Point mutations in a minibinder against an AsnC family transcriptional regulator

The target was an AsnC family transcriptional regulator from Actinomycetes.

Target sequence: MGRQDRPEVRGGRAGFAELARAVAMSPDAVTERVRRLEETGVISGYAAVVAPERLGLPILALVRLRYPNGSNDKPFHDLVETTPEIVEAHHVTGDDCFVLKVTARSMRHLEEVTGPIGTLGSVTTSVVYSSPLPHRAISR

Starting binder sequence: GNPDDYDAAWEAEPDSDTEMTISLTLTHKKTGEAFTYLMPIKDKSKISASEAFMILTLAVADIVRAQ

Co-folded model of the target and the binder:
């Protein structure tokens, strides 16, 4: 723990379980401290940001799935639950039943992800060139 | 989820003379999936990078355990 105990690290790496155990604040102390910091405007909370490029997943695509019949949608839900590359799934009005947001490390990987989706129905895949507004958190 | 399944990487980046952002990135040891959590600090004279990092780490640990 010698050199790694120095508190002025601007960045670092560790196993997350070990890091979490090393933090010496109680849940009650954290809650109270966060409350005070929010009241004074020092922080406004925190947000999870999934950065596909930080995951090695630079390809982003929108996949539209047209479910051919009024069949059981359990296979779709099971697929979504087991496919981490699907980062958003929406049931939409109109001719398309679902719109999925899919990330991938390469075009080959994208094909591997969308293949199983295509077994459920007709898919149309649009690869995203750029995202001028990738996400905006809804403010309080 | 299980904190033992993740490696963590953290950074503190200055945004200005008075603001900074603490980031914590968890990478799943088996899948390589990574998630980044950010905590912007609007007045870094009121909280140290170390305290901000501890708060974010505990908050993220709770999130991971709840999943």
């Amino acid at each position: 723990m010698g050199r790694q105990d120095r508190p002025e690290v601007r960045g670092g790496r560790a196993g997350f379980a070990e890091l979490a155990r090393a933090v010496a604040m109680s849940p009650d102390a954290v809650t109270e401290r966060v409350r005070r910091l929010e009241e004074t405007g020092v922080i406004s909370g925190y947000a999870a940001v999934v950065a596909p490029e930080r995951l090695g997943l630079p390809i982003l695509a929108l996949v539209r799935l047209r479910y051919p019949n009024g069949s059981n949608d359990k296979p779709f839900h099971d697929l979504v639950e087991t496919t981490p590359e699907i980062v958003e799934a929406h049931h939409v009005t109109g001719d398309d039943c679902f719109v999925l947001k899919v990330t991938a490390r390469s075009m080959r990987h994208l094909e591997e992800v969308t293949g199983p989706i295509g077994t459920l129905g007709s898919v149309t895949t649009s690869v995203v060139y750029s995202s001028p507004l990738p996400h905006r958190a809804i403010s309080r | 989820g299980n904190p033992d399944d993740y490696d963590a990487a953290w950074e503190a980046e200055p945004d200005s003379d008075t603001e900074m952002t603490i980031s914590l990135t968890l990478t799943h040891k088996k899948t390589g999936e990574a998630f980044t959590y950010l905590m912007p600090i609007k007045d870094k004279s009121k909280i140290s990078a170390s305290e901000a990092f501890m708060i974010l780490t505990l908050a993220v640990a709770d999130i991971v355990r709840a999943q």

All structures and binding effects were predicted by computation, and none was measured experimentally.

1. The mutation P40F, in the binder's third strand, was predicted to improve binding over the starting design. That design could not be placed reliably on the target, so P40 offered no contacts for comparison. F40 formed backbone hydrogen bonds with target S44 and G45 and lay against target G45, Y46 and A47. Proline lacks an amide hydrogen and fits poorly in a regular strand, so its replacement probably allowed strand pairing while adding an aromatic surface. This variant became the baseline.

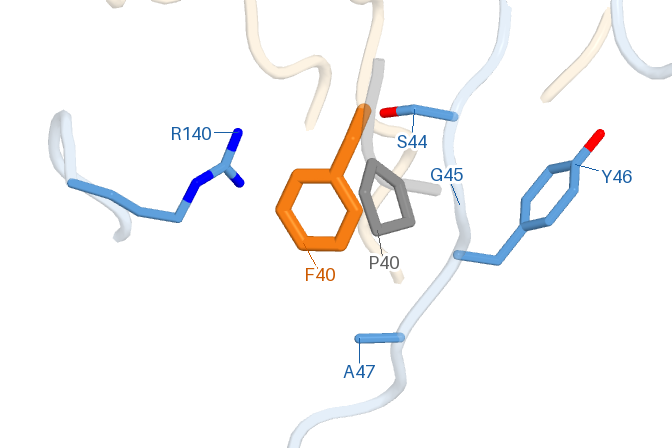
Binder mutation P40F is shown with target S44, G45, Y46, A47 and R140, with the old side chain in gray, the new one in orange and target residues in blue. These views use one predicted model apiece and draw its polar contacts as dashes; only those that persist from model to model count as bonds in the text.

2. S50D, in the binder's helix, left predicted binding about the same. The serine had only grazed target R6 and P7, and the aspartate grazed R6 alone. No salt bridge appeared despite the nearby arginine, and the mutation was not kept.

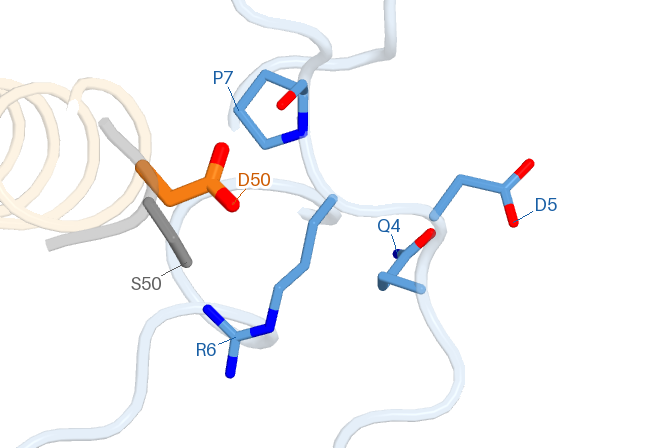
Binder mutation S50D is shown with target Q4, D5, R6 and P7.

3. The helix variant A59L was predicted to bind more tightly than the baseline. Alanine had made no lasting contact with the target, whereas leucine reached target Y46. Elsewhere, binder F35 gained contact with target V50. The longer aliphatic side chain plausibly bridged a gap to the tyrosine that a methyl group could not span. A59L joined P40F in the baseline.

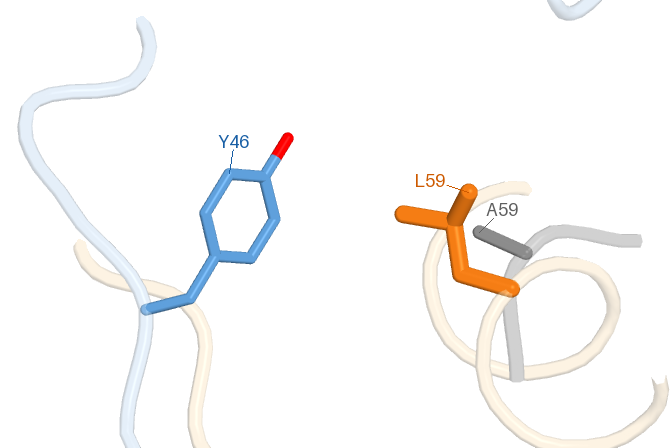
Binder mutation A59L is shown with target Y46.

4. T57S, also in the binder's helix, was predicted to weaken binding. Threonine had rested against target L19, A20 and V23, but serine only brushed target F16 and L19. Serine retains the hydroxyl and lacks the methyl group, which suggested that this nonpolar patch depended on the methyl for close packing. A new contact between binder F35 and target R54 did not make up the loss, and T57 was retained.

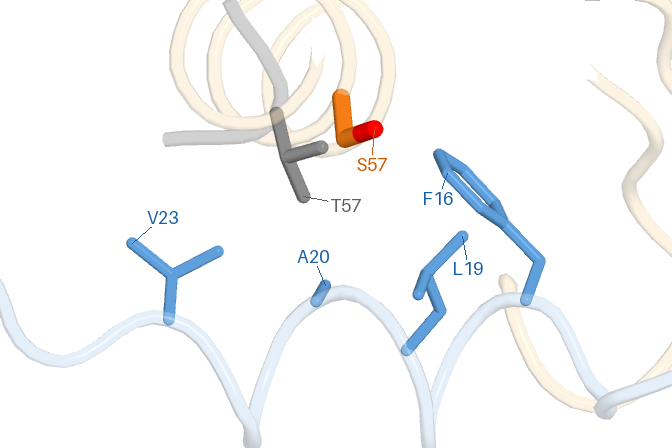
Binder mutation T57S is shown with target F16, L19, A20 and V23.

5. With L26P, in the second strand, the binder was about as likely to bind as before, by the model. Both leucine and proline lay against target F16. Binder P3 lost its contact with that ring while binder L24 gained one, and binder D4 formed a salt bridge with target R21. These rearrangements may have offset the usual cost of proline in a strand. The baseline was unchanged.

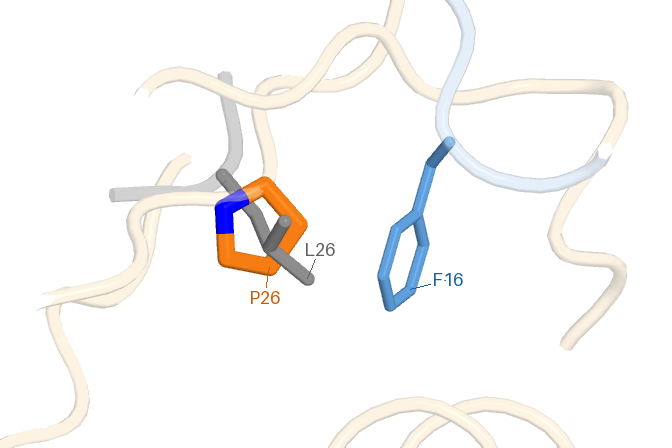
Binder mutation L26P is shown with target F16.

6. E13D, in the binder's first strand, had little predicted effect on binding. Neither acidic side chain held a persistent contact with the target, so shortening it presumably cost little. A salt bridge appeared between binder E33 and target R54 without evident benefit, and the variant was set aside.

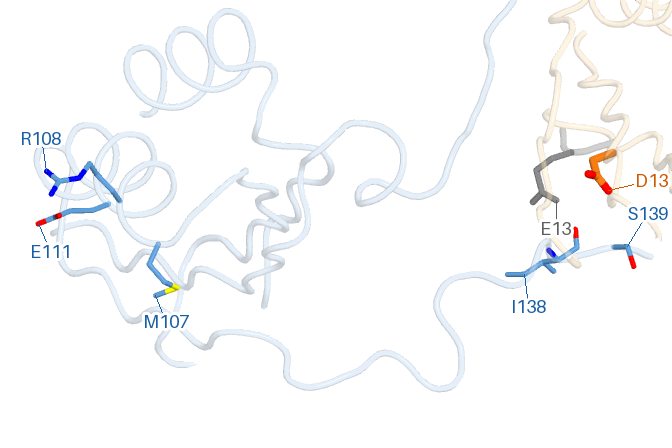
Binder mutation E13D is shown with target M107, R108, E111, I138 and S139.

7. The helix mutation S50Q was predicted neither to boost nor to diminish binding. In the current baseline, binder S50 had no stable contact with the target, and the longer, neutral glutamine found none either. Serine was retained.

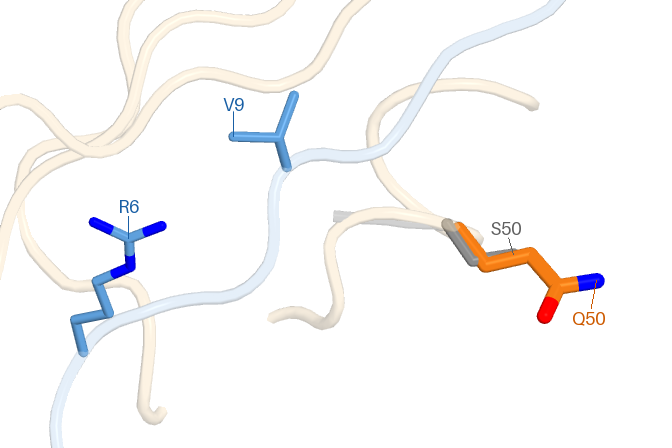
Binder mutation S50Q is shown with target R6 and V9.

8. Predicted binding stayed roughly level with S50E, at the same helix position. Unlike serine, glutamate reached target V9, but it formed no salt bridge. Contact between a charged, flexible side chain and a nonpolar loop residue was apparently worth little, and the mutation was not carried forward.

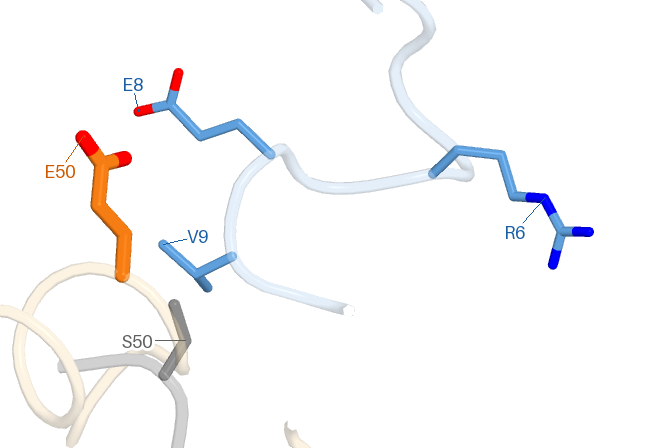
Binder mutation S50E is shown with target R6, E8 and V9.

9. S50D, now made on the baseline containing A59L, again produced no appreciable change in predicted binding. Neither serine nor aspartate engaged the target consistently, although binder F35 gained contact with target R54. The position thus seemed indifferent to the length and charge of the polar residues tried, and S50 stayed.

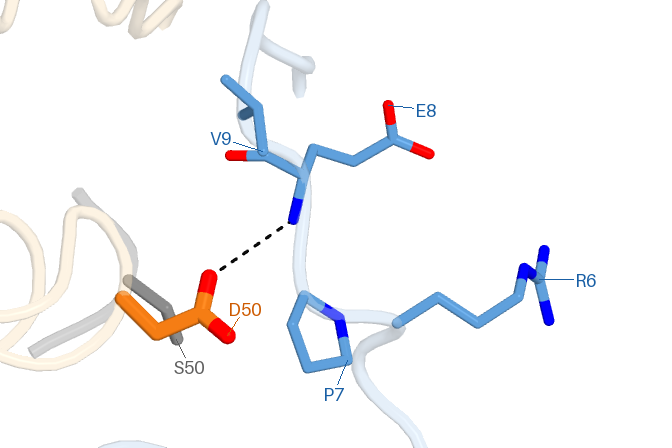
Binder mutation S50D is shown with target R6, P7, E8 and V9.

10. The first-strand variant W10M was predicted to bind about as tightly as the baseline. Tryptophan had covered target G11, G12, R13, A14 and L19 and shared a backbone hydrogen bond with G12. Methionine kept only the L19 contact, and the binder shifted on the target. Binder D7 met target R13 and binder L24 met target F16, while binder F53 lost target L19. The contacts did not clearly explain why so much lost packing was tolerated. W10 was retained.

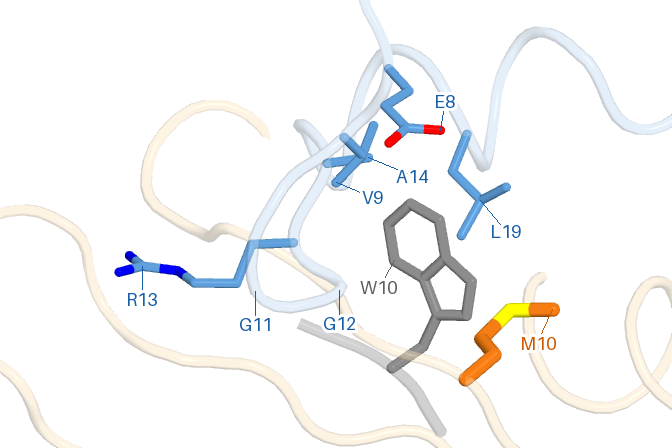
Binder mutation W10M is shown with target E8, V9, G11, G12, R13, A14 and L19.

11. L58A, in the binder's helix, was predicted to strengthen binding. Leucine had contacted target V23 and M25, whereas alanine sat against target V23 and V30. Nearby, binder M54 gained contact with target A24, and binder L59 with target V34. The smaller side chain may have let the helix settle closer to this hydrophobic surface, bringing its neighbours within reach. L58A was added to the baseline.

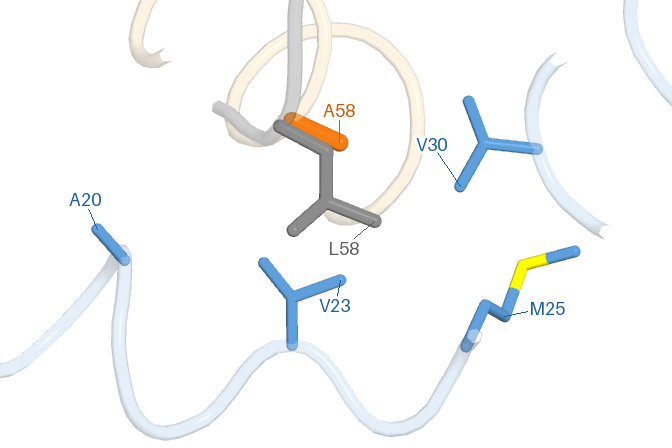
Binder mutation L58A is shown with target A20, V23, M25 and V30.

12. At the adjacent helix position, L59F was predicted to impair binding severely. Leucine had fitted against target V34 and Y46, but phenylalanine maintained no contact with the target. Binder A58 also lost target V23 and V30, and binder M54 lost target A24, although binder F35 gained target R54. The rigid ring was probably too bulky for the site and disturbed the neighbouring helix packing. Together with variant 3, this suggested that alanine was too small here and phenylalanine too large. The baseline kept L59.

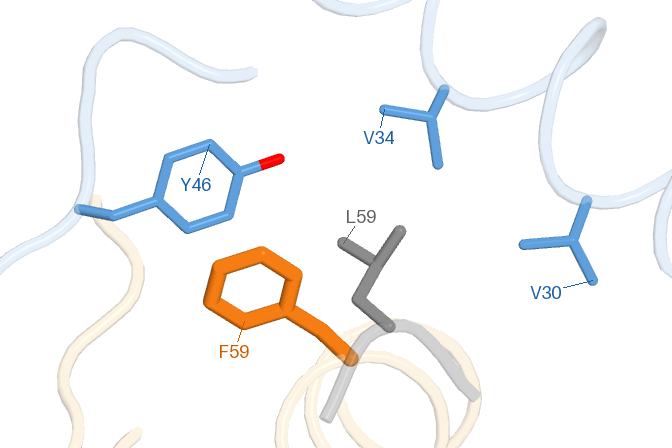
Binder mutation L59F is shown with target V30, V34 and Y46.

13. By the model, the helix variant I55L was more likely to bind than the baseline. Isoleucine had only skimmed target M25, R33, V34 and L37, whereas leucine nestled against target M25, V30, R33 and V34. Contacts were lost between binder I47 and target L37 and between binder M54 and target A24. Because leucine and isoleucine are isomers, the gain probably came from shape: leucine branches farther from the backbone and is also generally better suited to a helix. I55L was carried forward.

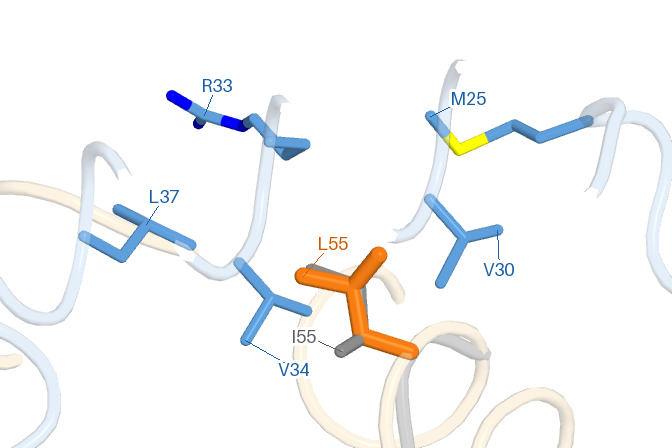
Binder mutation I55L is shown with target M25, V30, R33, V34 and L37, with the old binder superimposed on the new pose.

14. E11Y, in the binder's first strand, made little difference to predicted binding. Glutamate and tyrosine each made only glancing contact with target R10 and G11. The aromatic ring apparently found no surface to settle against, and the mutation was dropped.

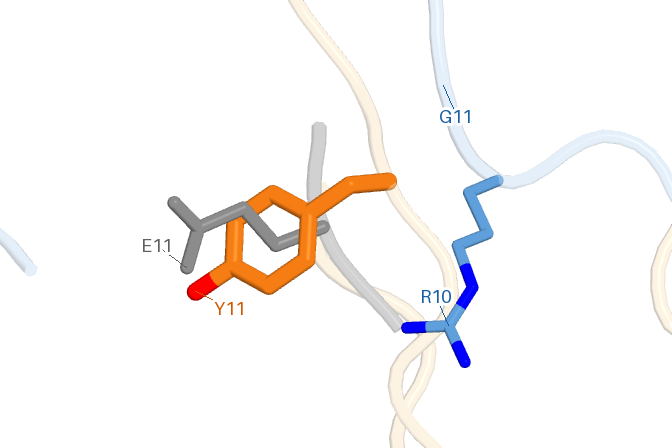
Binder mutation E11Y is shown with target R10 and G11.

15. Binding was predicted to remain about the same with T36Y, in the binder's third strand. Tyrosine preserved threonine's backbone hydrogen bond with target V49. It added packing against target V49, L55 and P58 and a hydrogen bond to the backbone of target G56, while binder L38 gained contact with target I59. Why this broader interface brought no advantage was not evident from the contacts. T36 remained in the baseline.

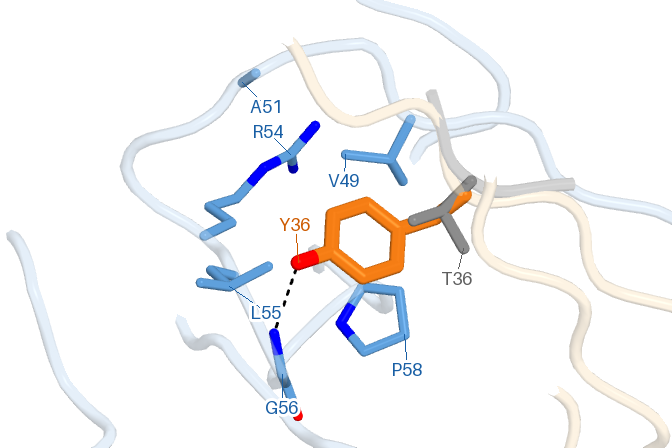
Binder mutation T36Y is shown with target V49, A51, R54, L55, G56 and P58.

16. K46R, in the binder loop preceding the helix, was essentially neutral for predicted binding. Lysine and arginine both leaned on target V42, and binder I47 regained contact with target L37. The exchange preserved a long, positively charged side chain, which probably accounted for the similar outcome. It was not adopted.

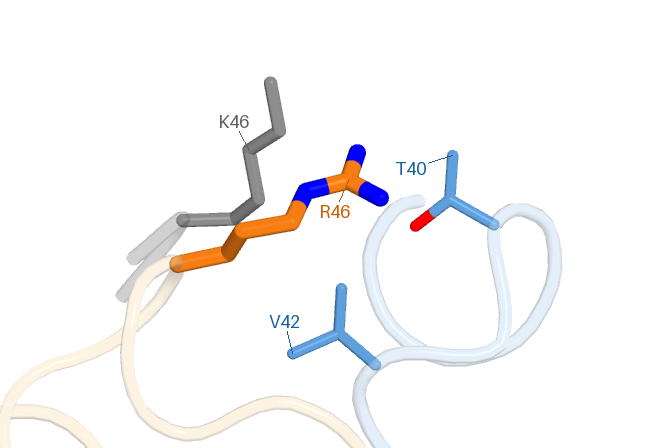
Binder mutation K46R is shown with target T40 and V42.

The best design overall was variant 13, which carried P40F, I55L, L58A and A59L. It was predicted to bind far more tightly than the starting design, and its interface was modelled with confidence.

Final binder sequence: GNPDDYDAAWEAEPDSDTEMTISLTLTHKKTGEAFTYLMFIKDKSKISASEAFMLLTALVADIVRAQ

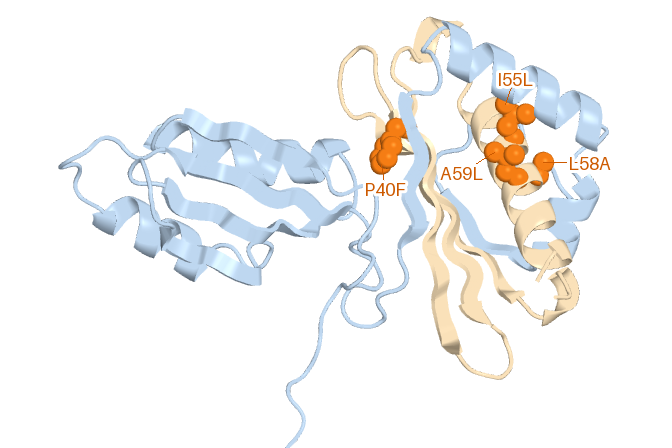
The whole final complex is shown with the target in pale blue, the binder in pale orange and the side chains that differ from the starting design as orange spheres.

The predictions favored a binder that combined strand pairing with a closely fitted hydrophobic helix. In the final model, binder Y6, A8, W10 and A12 formed backbone hydrogen bonds along the target stretch from R10 to F16. Binder T36, L38, F40 and K42 did the same along target V42 to V49. Position 40 was better served by phenylalanine than by proline, although the contributions of its backbone and its ring were not separated. Target F16 was surrounded by binder P3, A8, L26, V60, A61 and V64, and binder E51 formed a salt bridge with target R33.

On the binder's helix, the predictions favored a specific size and shape at each of the sensitive sites. Leucine suited position 55, against target M25, V30, R33 and V34, and position 59, against target V34 and Y46. Position 57 did better with methyl-bearing threonine beside target L19 and V23, and position 58 with a small alanine beside target V23 and V30. The binder residues to avoid, by the model, were proline at 40, isoleucine at 55, serine at 57, leucine at 58, and alanine or especially phenylalanine at 59. The substitutions tried at binder positions 10, 11, 13, 26, 36, 46 and 50 changed predicted binding little, even when they added contacts.